# Varying a nanobody against a Rhizobacter DUF1566 protein

The target was a DUF1566 domain-containing protein from Rhizobacter sp., and the sequence used may represent just one of its domains.

Target sequence: MDDWSKSFLSLRTVRGHFDGGPWTASVDRWGGERHQAMQCLAQHASSEAATAAQIAKWMGPPEQRLRCPSVECTAFSATAGNTSEVWVYHWRGAHDRLGFVMTAGRVRAASWAYVGE

Starting nanobody (VHH): QVQLQESGGGLVQAGGSLRLSCAASGRTLRISGMGWFRQAPGKEREFVAAVYWFNGSTYYADSVKGRFTISRDNAKNTVFLQMNSLKPEDTAVYYCAGPQQFSILRDEEDYDYWGKGTQVTVSS

The site combined a helical face, including target Gln39, Cys40, Ala42, Gln43 and Ser46, with strand residues from Arg108 to Tyr114 and the loop residues Trp30 and Glu117. Numbering here runs sequentially along each chain and follows no antibody scheme.

All structures, and all verdicts on whether binding rose, fell or held, came from computation rather than experiment. Each candidate was made from, and compared with, the best design so far, called the reference.

## p.Tyr52Phe and p.Ser103Val

The first candidate removed two hydroxyl groups from the binder. Tyr52 in CDR2 had rested against target Gln43, and Ser103 in CDR3 had shared a backbone hydrogen bond with the same residue. The pair ranked lower than the starting design. No reliable pose emerged, so the loss could not be traced to either mutation.

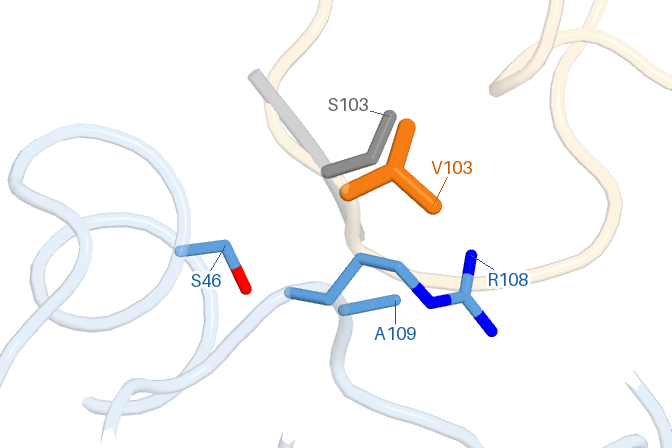
Binder p.Ser103Val, with the old side chain in gray and the new one in orange, near target Ser46, Arg108 and Ala109 in blue. Only one of the repeated predictions is pictured each time, with dashes for its possible hydrogen bonds; the discussion ignores those that don't recur across predictions.

## p.Leu29Thr and p.Phe102Tyr

Binder Leu29 in CDR1 touched target Trp30. Phe102 in CDR3 sat among target Gln39, Ala42, Gln43, Ala110 and Trp112, its backbone hydrogen-bonded to that of Ala110. Making both positions more polar was predicted to be damaging. The placement became uncertain, possibly because nonpolar packing suffered.

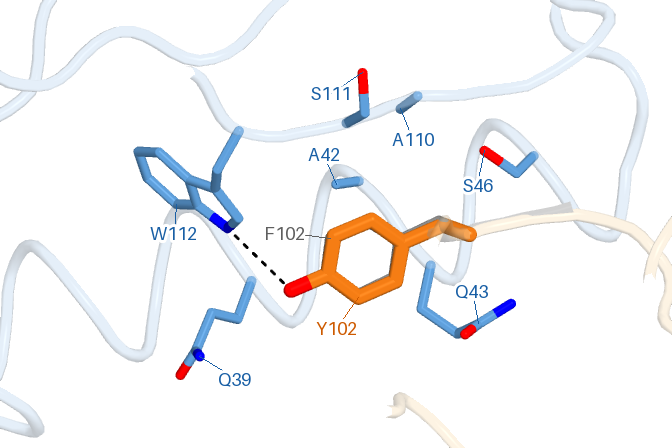
Binder p.Phe102Tyr among target Gln39, Ala42, Gln43, Ala110 and Trp112.

## p.Phe102Tyr

This candidate only added a hydroxyl to binder Phe102, the ring lying between the target's helix and strand. It underperformed in silico and gave no dependable pose. The pocket may have lacked either room or a hydrogen-bond partner for the hydroxyl.

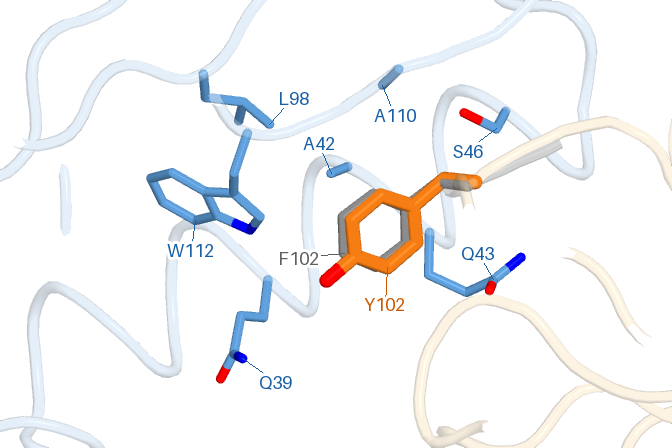
Binder p.Phe102Tyr with target Ala42, Ser46, Leu98 and Trp112.

## p.Phe54Thr and p.Ser103Leu

Binder Phe54 in CDR2, which lay against target Cys40, became a small polar threonine, while Ser103, linked to target Gln43, became a bulkier leucine. Predicted affinity decreased. The complex could not be modelled with confidence, leaving both lost ring contact and new crowding as possible causes.

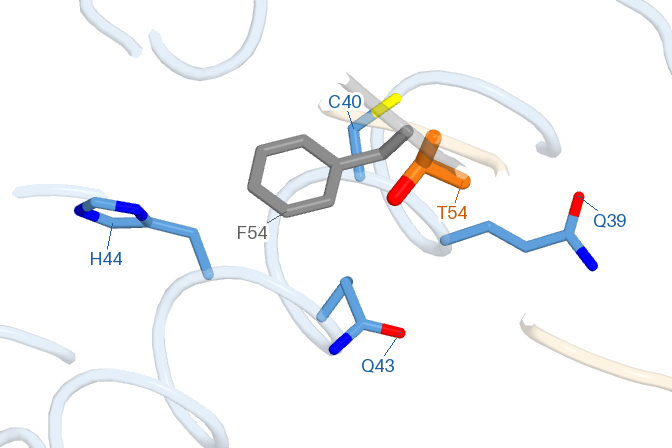
Binder p.Phe54Thr beside target Gln39, Cys40, Gln43 and His44.

## p.Gln101Leu and p.Leu105Thr

In the binder's CDR3, Gln101 touched target Ser111, whereas Leu105 had no consistent partner. Making the first nonpolar and the second polar was expected to hurt. There was no trustworthy pose to explain why.

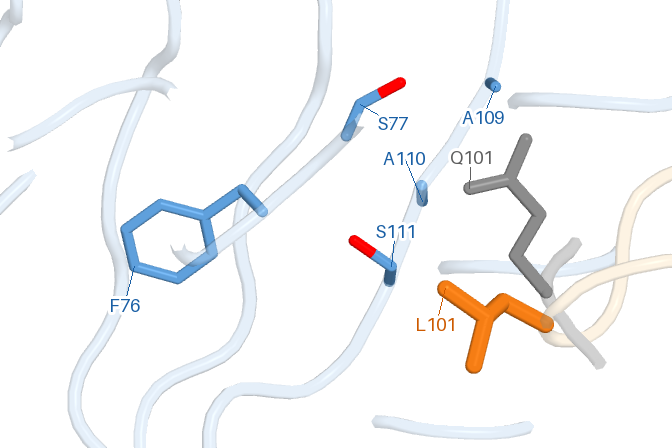
Binder p.Gln101Leu, overlaid on the reference pose, near target Phe76, Ala109 and Ser111.

## p.Tyr52Asn and p.Phe102Trp

Here binder Tyr52, next to target Gln43, shrank, and Phe102, in the pocket by target Ala42 and Trp112, grew. The candidate ranked lower, with no settled binding mode. Tryptophan may have been too large, although losing the tyrosine ring could also have mattered.

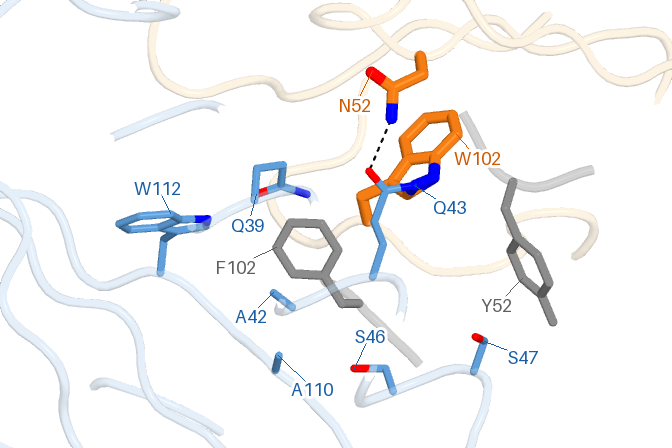
Binder p.Phe102Trp and p.Tyr52Asn with target Ala42, Gln43, Ser47 and Trp112.

## p.Leu29Tyr

Binder Leu29, whose partner was target Trp30, was exchanged for tyrosine. Predicted affinity increased greatly, and this candidate became the reference.

Tyr29 kept the contact with Trp30 and also reached target Glu117, lying against it and forming a hydrogen bond. Tyrosine probably suited this patch because it could serve both neighbours, offering a broad ring to the tryptophan and a hydroxyl donor to the carboxylate.

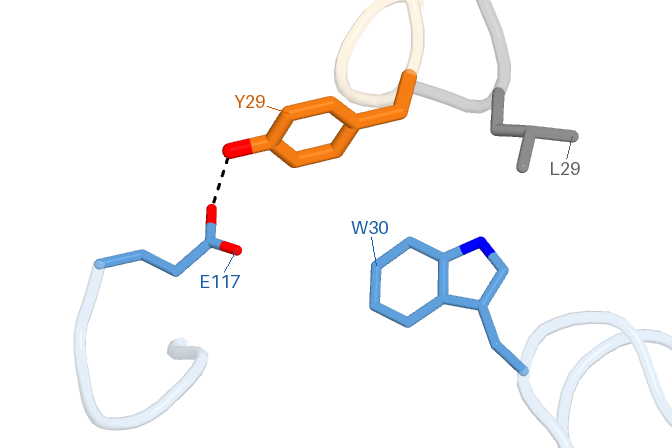
Binder p.Leu29Tyr with target Trp30 and Glu117.

## p.Phe102Ile

With Tyr29 in place, a branched aliphatic side chain replaced binder Phe102, which still contacted target Gln39, Ala42, Gln43, Ala110 and Trp112. The mutation was predicted to be tolerated, ranking about level, and the reference stayed unchanged.

Ile102 kept the helix contacts and the backbone bond to Ala110. It gave up packing against Ala110 and Trp112 but added a backbone hydrogen bond with target Ser46. Elsewhere, CDR2 gained hydrogen bonds to target Gln36 and Gln43, while CDR1 lost its hydrogen bond and salt bridge to Glu117. These shifts may have cancelled out.

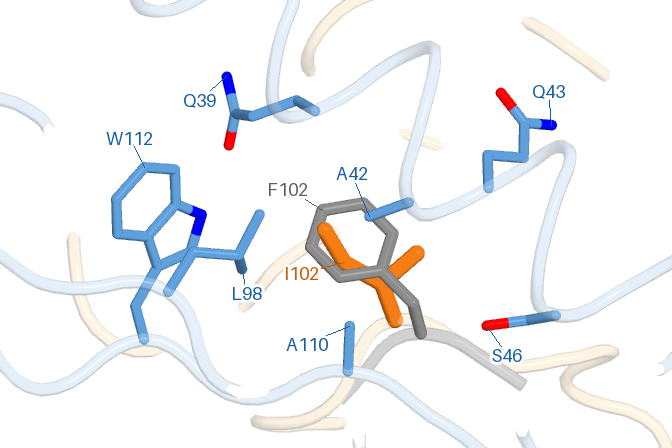
Binder p.Phe102Ile among target Gln39, Ala42, Gln43, Ser46 and Ala110.

## p.Ser32Asn and p.Ile104Asn

Binder Ser32 only grazed target Gln43, and Ile104 lightly brushed target Ser46 and Ser47. Asparagine at both positions was predicted to be severely damaging, and no reliable pose remained. Such faint contacts did not explain so large a loss; altered loop shape was one possibility.

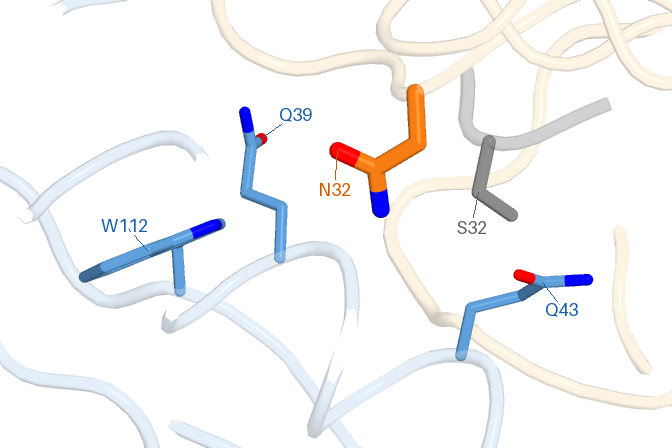
Binder p.Ser32Asn near target Gln39, Gln43 and Trp112.

## p.Phe54Tyr and p.Phe102Thr

Hydroxyl-bearing residues replaced binder Phe54, which in this reference lay on target Gln39 and Cys40, and Phe102, which occupied the pocket. The pair underperformed in silico.

Tyr54 hydrogen-bonded to Gln39, and further backbone hydrogen bonds formed with target Gln43 and Ser46. Thr102, however, no longer packed against target Gln39, Ala42, Ala110 or Trp112. The added polar contacts may not have made up for a poorly filled pocket, though neither mutation was tested alone.

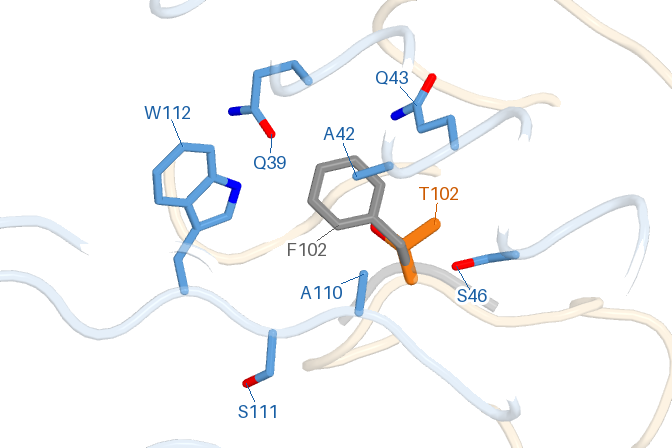
Binder p.Phe102Thr with target Ala42, Gln43, Ser46 and Ala110.

## p.Arg30Ser and p.Gln101Leu

Binder Arg30 formed a salt bridge with target Glu117, and Gln101 lay along target Ala109 and Ser111. With serine and leucine in their places, the candidate ranked far lower and could not be placed confidently. Serine cannot form that salt bridge, a plausible cost, but p.Gln101Leu had also been part of an earlier unfavorable pair.

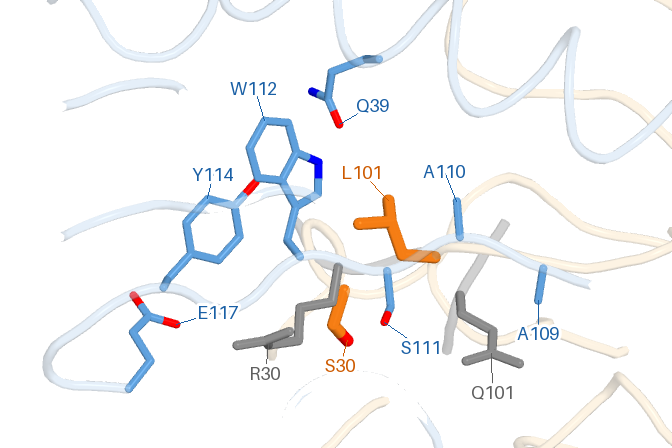
Binder p.Gln101Leu and p.Arg30Ser, overlaid on the reference pose, with target Ala109, Ser111, Tyr114 and Glu117.

## p.Phe102Val

Valine, one carbon smaller than isoleucine, replaced binder Phe102 between the target's helix and strand. Predicted affinity decreased sharply, and the pose became uncertain. Valine may have been too short to fill the space.

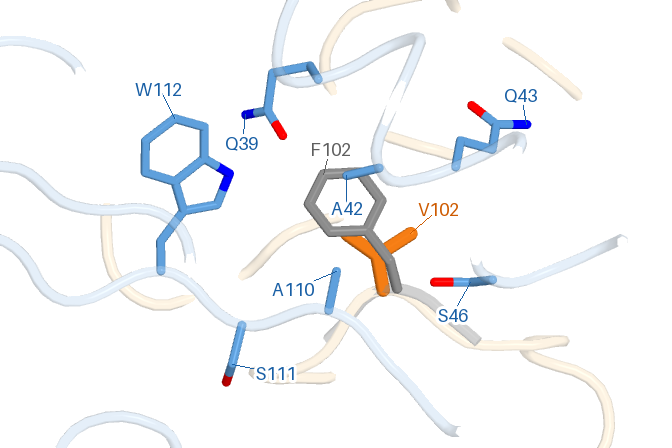
Binder p.Phe102Val among target Gln39, Ala42, Gln43 and Trp112.

## p.Phe102Leu

Leucine, an isomer of isoleucine, took the place of binder Phe102 in the same pocket. It was expected to hurt badly and yielded no convincing complex. Since isoleucine had been tolerated, size and hydrophobicity alone could not account for this. The position of the branch probably mattered too.

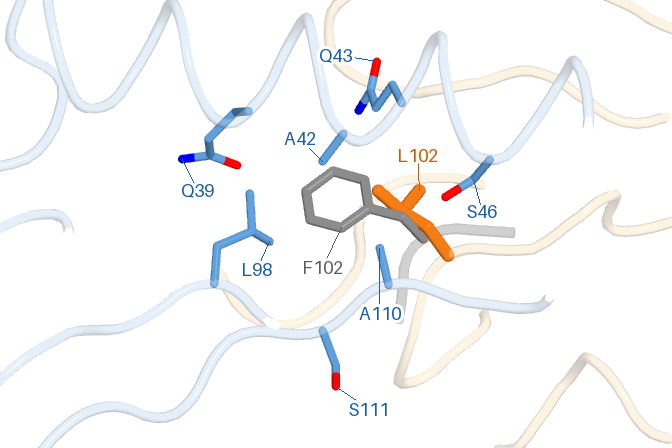
Binder p.Phe102Leu with target Ala42, Gln43, Leu98 and Ala110.

## p.Ser32Gln and p.Phe102Ile

Binder Ser32, in marginal contact with target Gln43, was lengthened to glutamine, and the pocket residue Phe102 became isoleucine. The combination outperformed the reference in silico, and both mutations were carried forward.

Ile102 again nestled against target Gln39, Ala42 and Gln43, with backbone hydrogen bonds to Ser46 and Ala110. This time CDR1 kept its links to target Glu117, and binder Arg27 added a salt bridge there. Because p.Phe102Ile alone had been neutral, Gln32 seemed to make the difference in this pairing. It only skimmed target Gln39 and Trp112, so its effect may have been indirect.

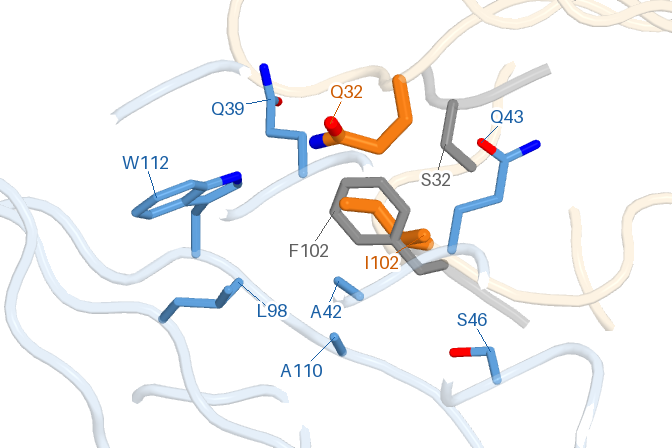
Binder p.Phe102Ile and p.Ser32Gln with target Gln39, Gln43, Ser46 and Trp112.

## p.Tyr29Phe and p.Ser103Val

Binder Tyr29 now contacted target Trp30, Tyr114 and Glu117, hydrogen-bonding to the last, while Ser103 touched target Ala109. Swapping in phenylalanine and valine was predicted to be damaging.

Val103 stayed against Ala109, but Phe29 retained only a glancing contact with Glu117, and CDR2 lost some contacts with the helix. This suggested that the tyrosine hydroxyl helped seat the ring, although the pair did not isolate it.

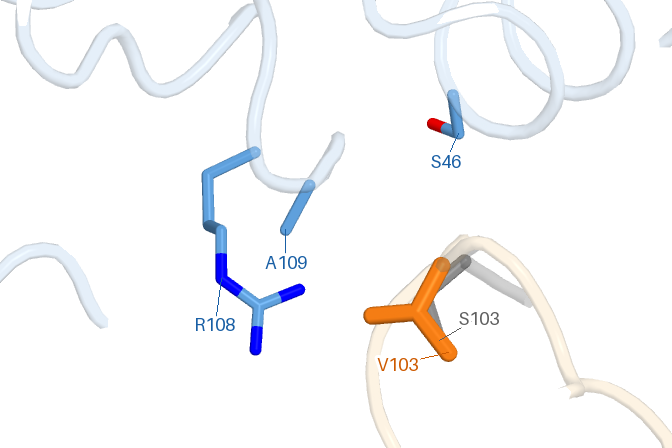
Binder p.Ser103Val near target Ser46, Arg108 and Ala109.

## p.Tyr29Phe and p.Asn55Leu

This candidate removed hydrogen-bonding groups from binder Tyr29, partnered with target Glu117, and binder Asn55, partnered with target Gln43. It ranked far lower.

Phe29 touched only target Trp30, and Leu55 lay against Cys40 and Gln43 without a hydrogen bond. Binder Phe54 and Ile102 also lost helix contacts. Nonpolar contact apparently could not stand in for the polar links.

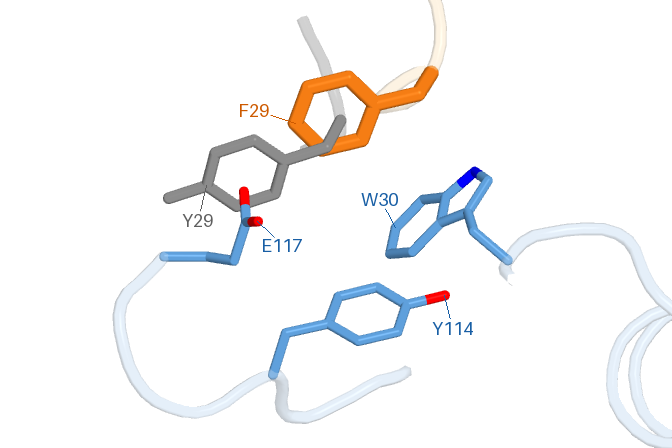
Binder p.Tyr29Phe with target Trp30, Tyr114 and Glu117.

## p.Arg30Ser and p.Ile102Tyr

Serine replaced binder Arg30, the salt-bridge partner of target Glu117, and tyrosine replaced Ile102, which sat against target Gln39, Ala42 and Gln43. Predicted affinity decreased steeply, with no dependable pose. The result fitted tyrosine's earlier poor showing in the pocket, though the lost charge may have contributed.

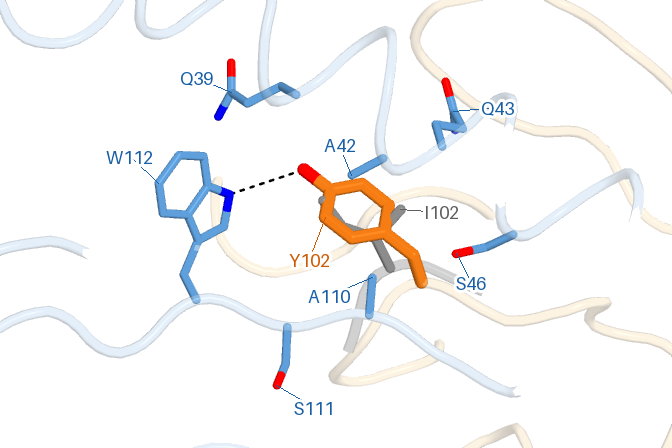
Binder p.Ile102Tyr among target Gln39, Ala42, Gln43 and Trp112.

## p.Trp53Leu and p.Ser103Val

Binder Trp53 in CDR2 had no lasting contact with the target, while Ser103 touched target Ala109. Leucine and valine at these positions were predicted to be advantageous, and the candidate became the reference.

Leu53 likewise had no steady partner, and Val103 remained on Ala109. Neighbouring binder Ile104 settled against target Ser46, while binder Ser57 lost a hydrogen bond to target Gln43. Valine may have suited the alanine's methyl group, but it had also appeared in two lower-ranking pairs, and neither mutation could be credited alone.

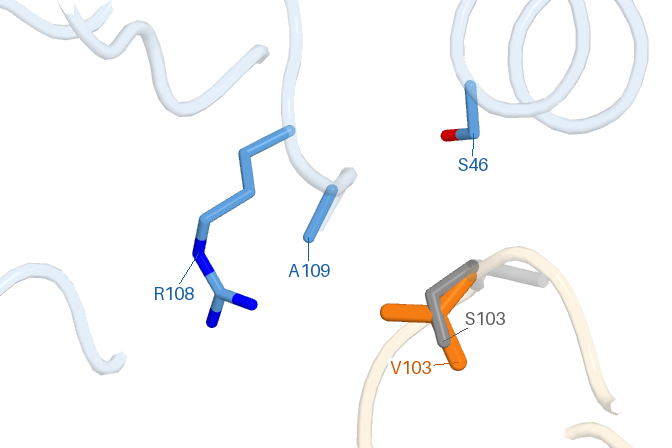
Binder p.Ser103Val beside target Ser46, Arg108 and Ala109.

## The highest-ranked design

That last candidate was the best overall, ranking far above the start with a confidently predicted interface. It carried p.Leu29Tyr, p.Ser32Gln, p.Trp53Leu, p.Phe102Ile and p.Ser103Val.

Final sequence: QVQLQESGGGLVQAGGSLRLSCAASGRTYRIQGMGWFRQAPGKEREFVAAVYLFNGSTYYADSVKGRFTISRDNAKNTVFLQMNSLKPEDTAVYYCAGPQQIVILRDEEDYDYWGKGTQVTVSS

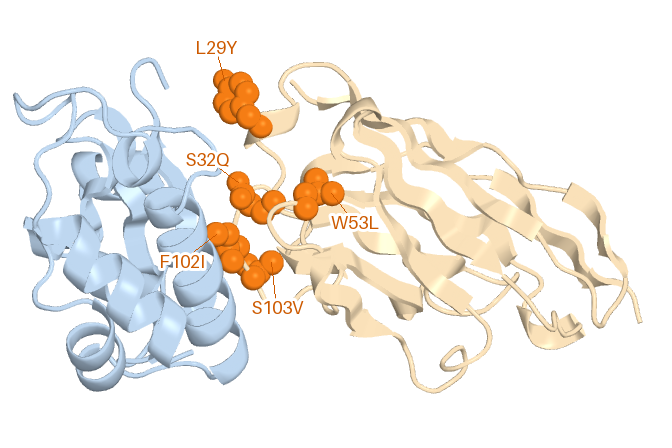
The whole final complex, with the target in pale blue, the binder in pale orange and side chains that differ from the start as orange spheres.

## What this target wants from a binder

The predictions favored a closely fitting hydrophobic side chain at binder position 102, with its backbone bonded to target Ala110. Phenylalanine and isoleucine both served, and isoleucine ranked higher when joined by Gln32. Around this anchor, the best model placed binder Gln101 at target Ser111, Val103 on target Ala109 and Ile104 on target Ser46 and Ser47, with binder Asp110 salt-bridged to target Arg108.

In CDR1, the clearest preference was tyrosine at 29, spanning target Trp30, Tyr114 and Glu117, beside a positively charged Arg30. In CDR2, the favored design laid aromatic Tyr52 and Phe54 on the helix, while Asn55 and Tyr59 hydrogen-bonded to target Gln43.

The predictions argued against tyrosine, valine and leucine at 102, each tested alone. On the weaker evidence of paired mutations, they also disfavored tryptophan or threonine there, asparagines at 32 and 104, and removing the polar or charged groups of binder Tyr29, Arg30, Asn55 and Gln101.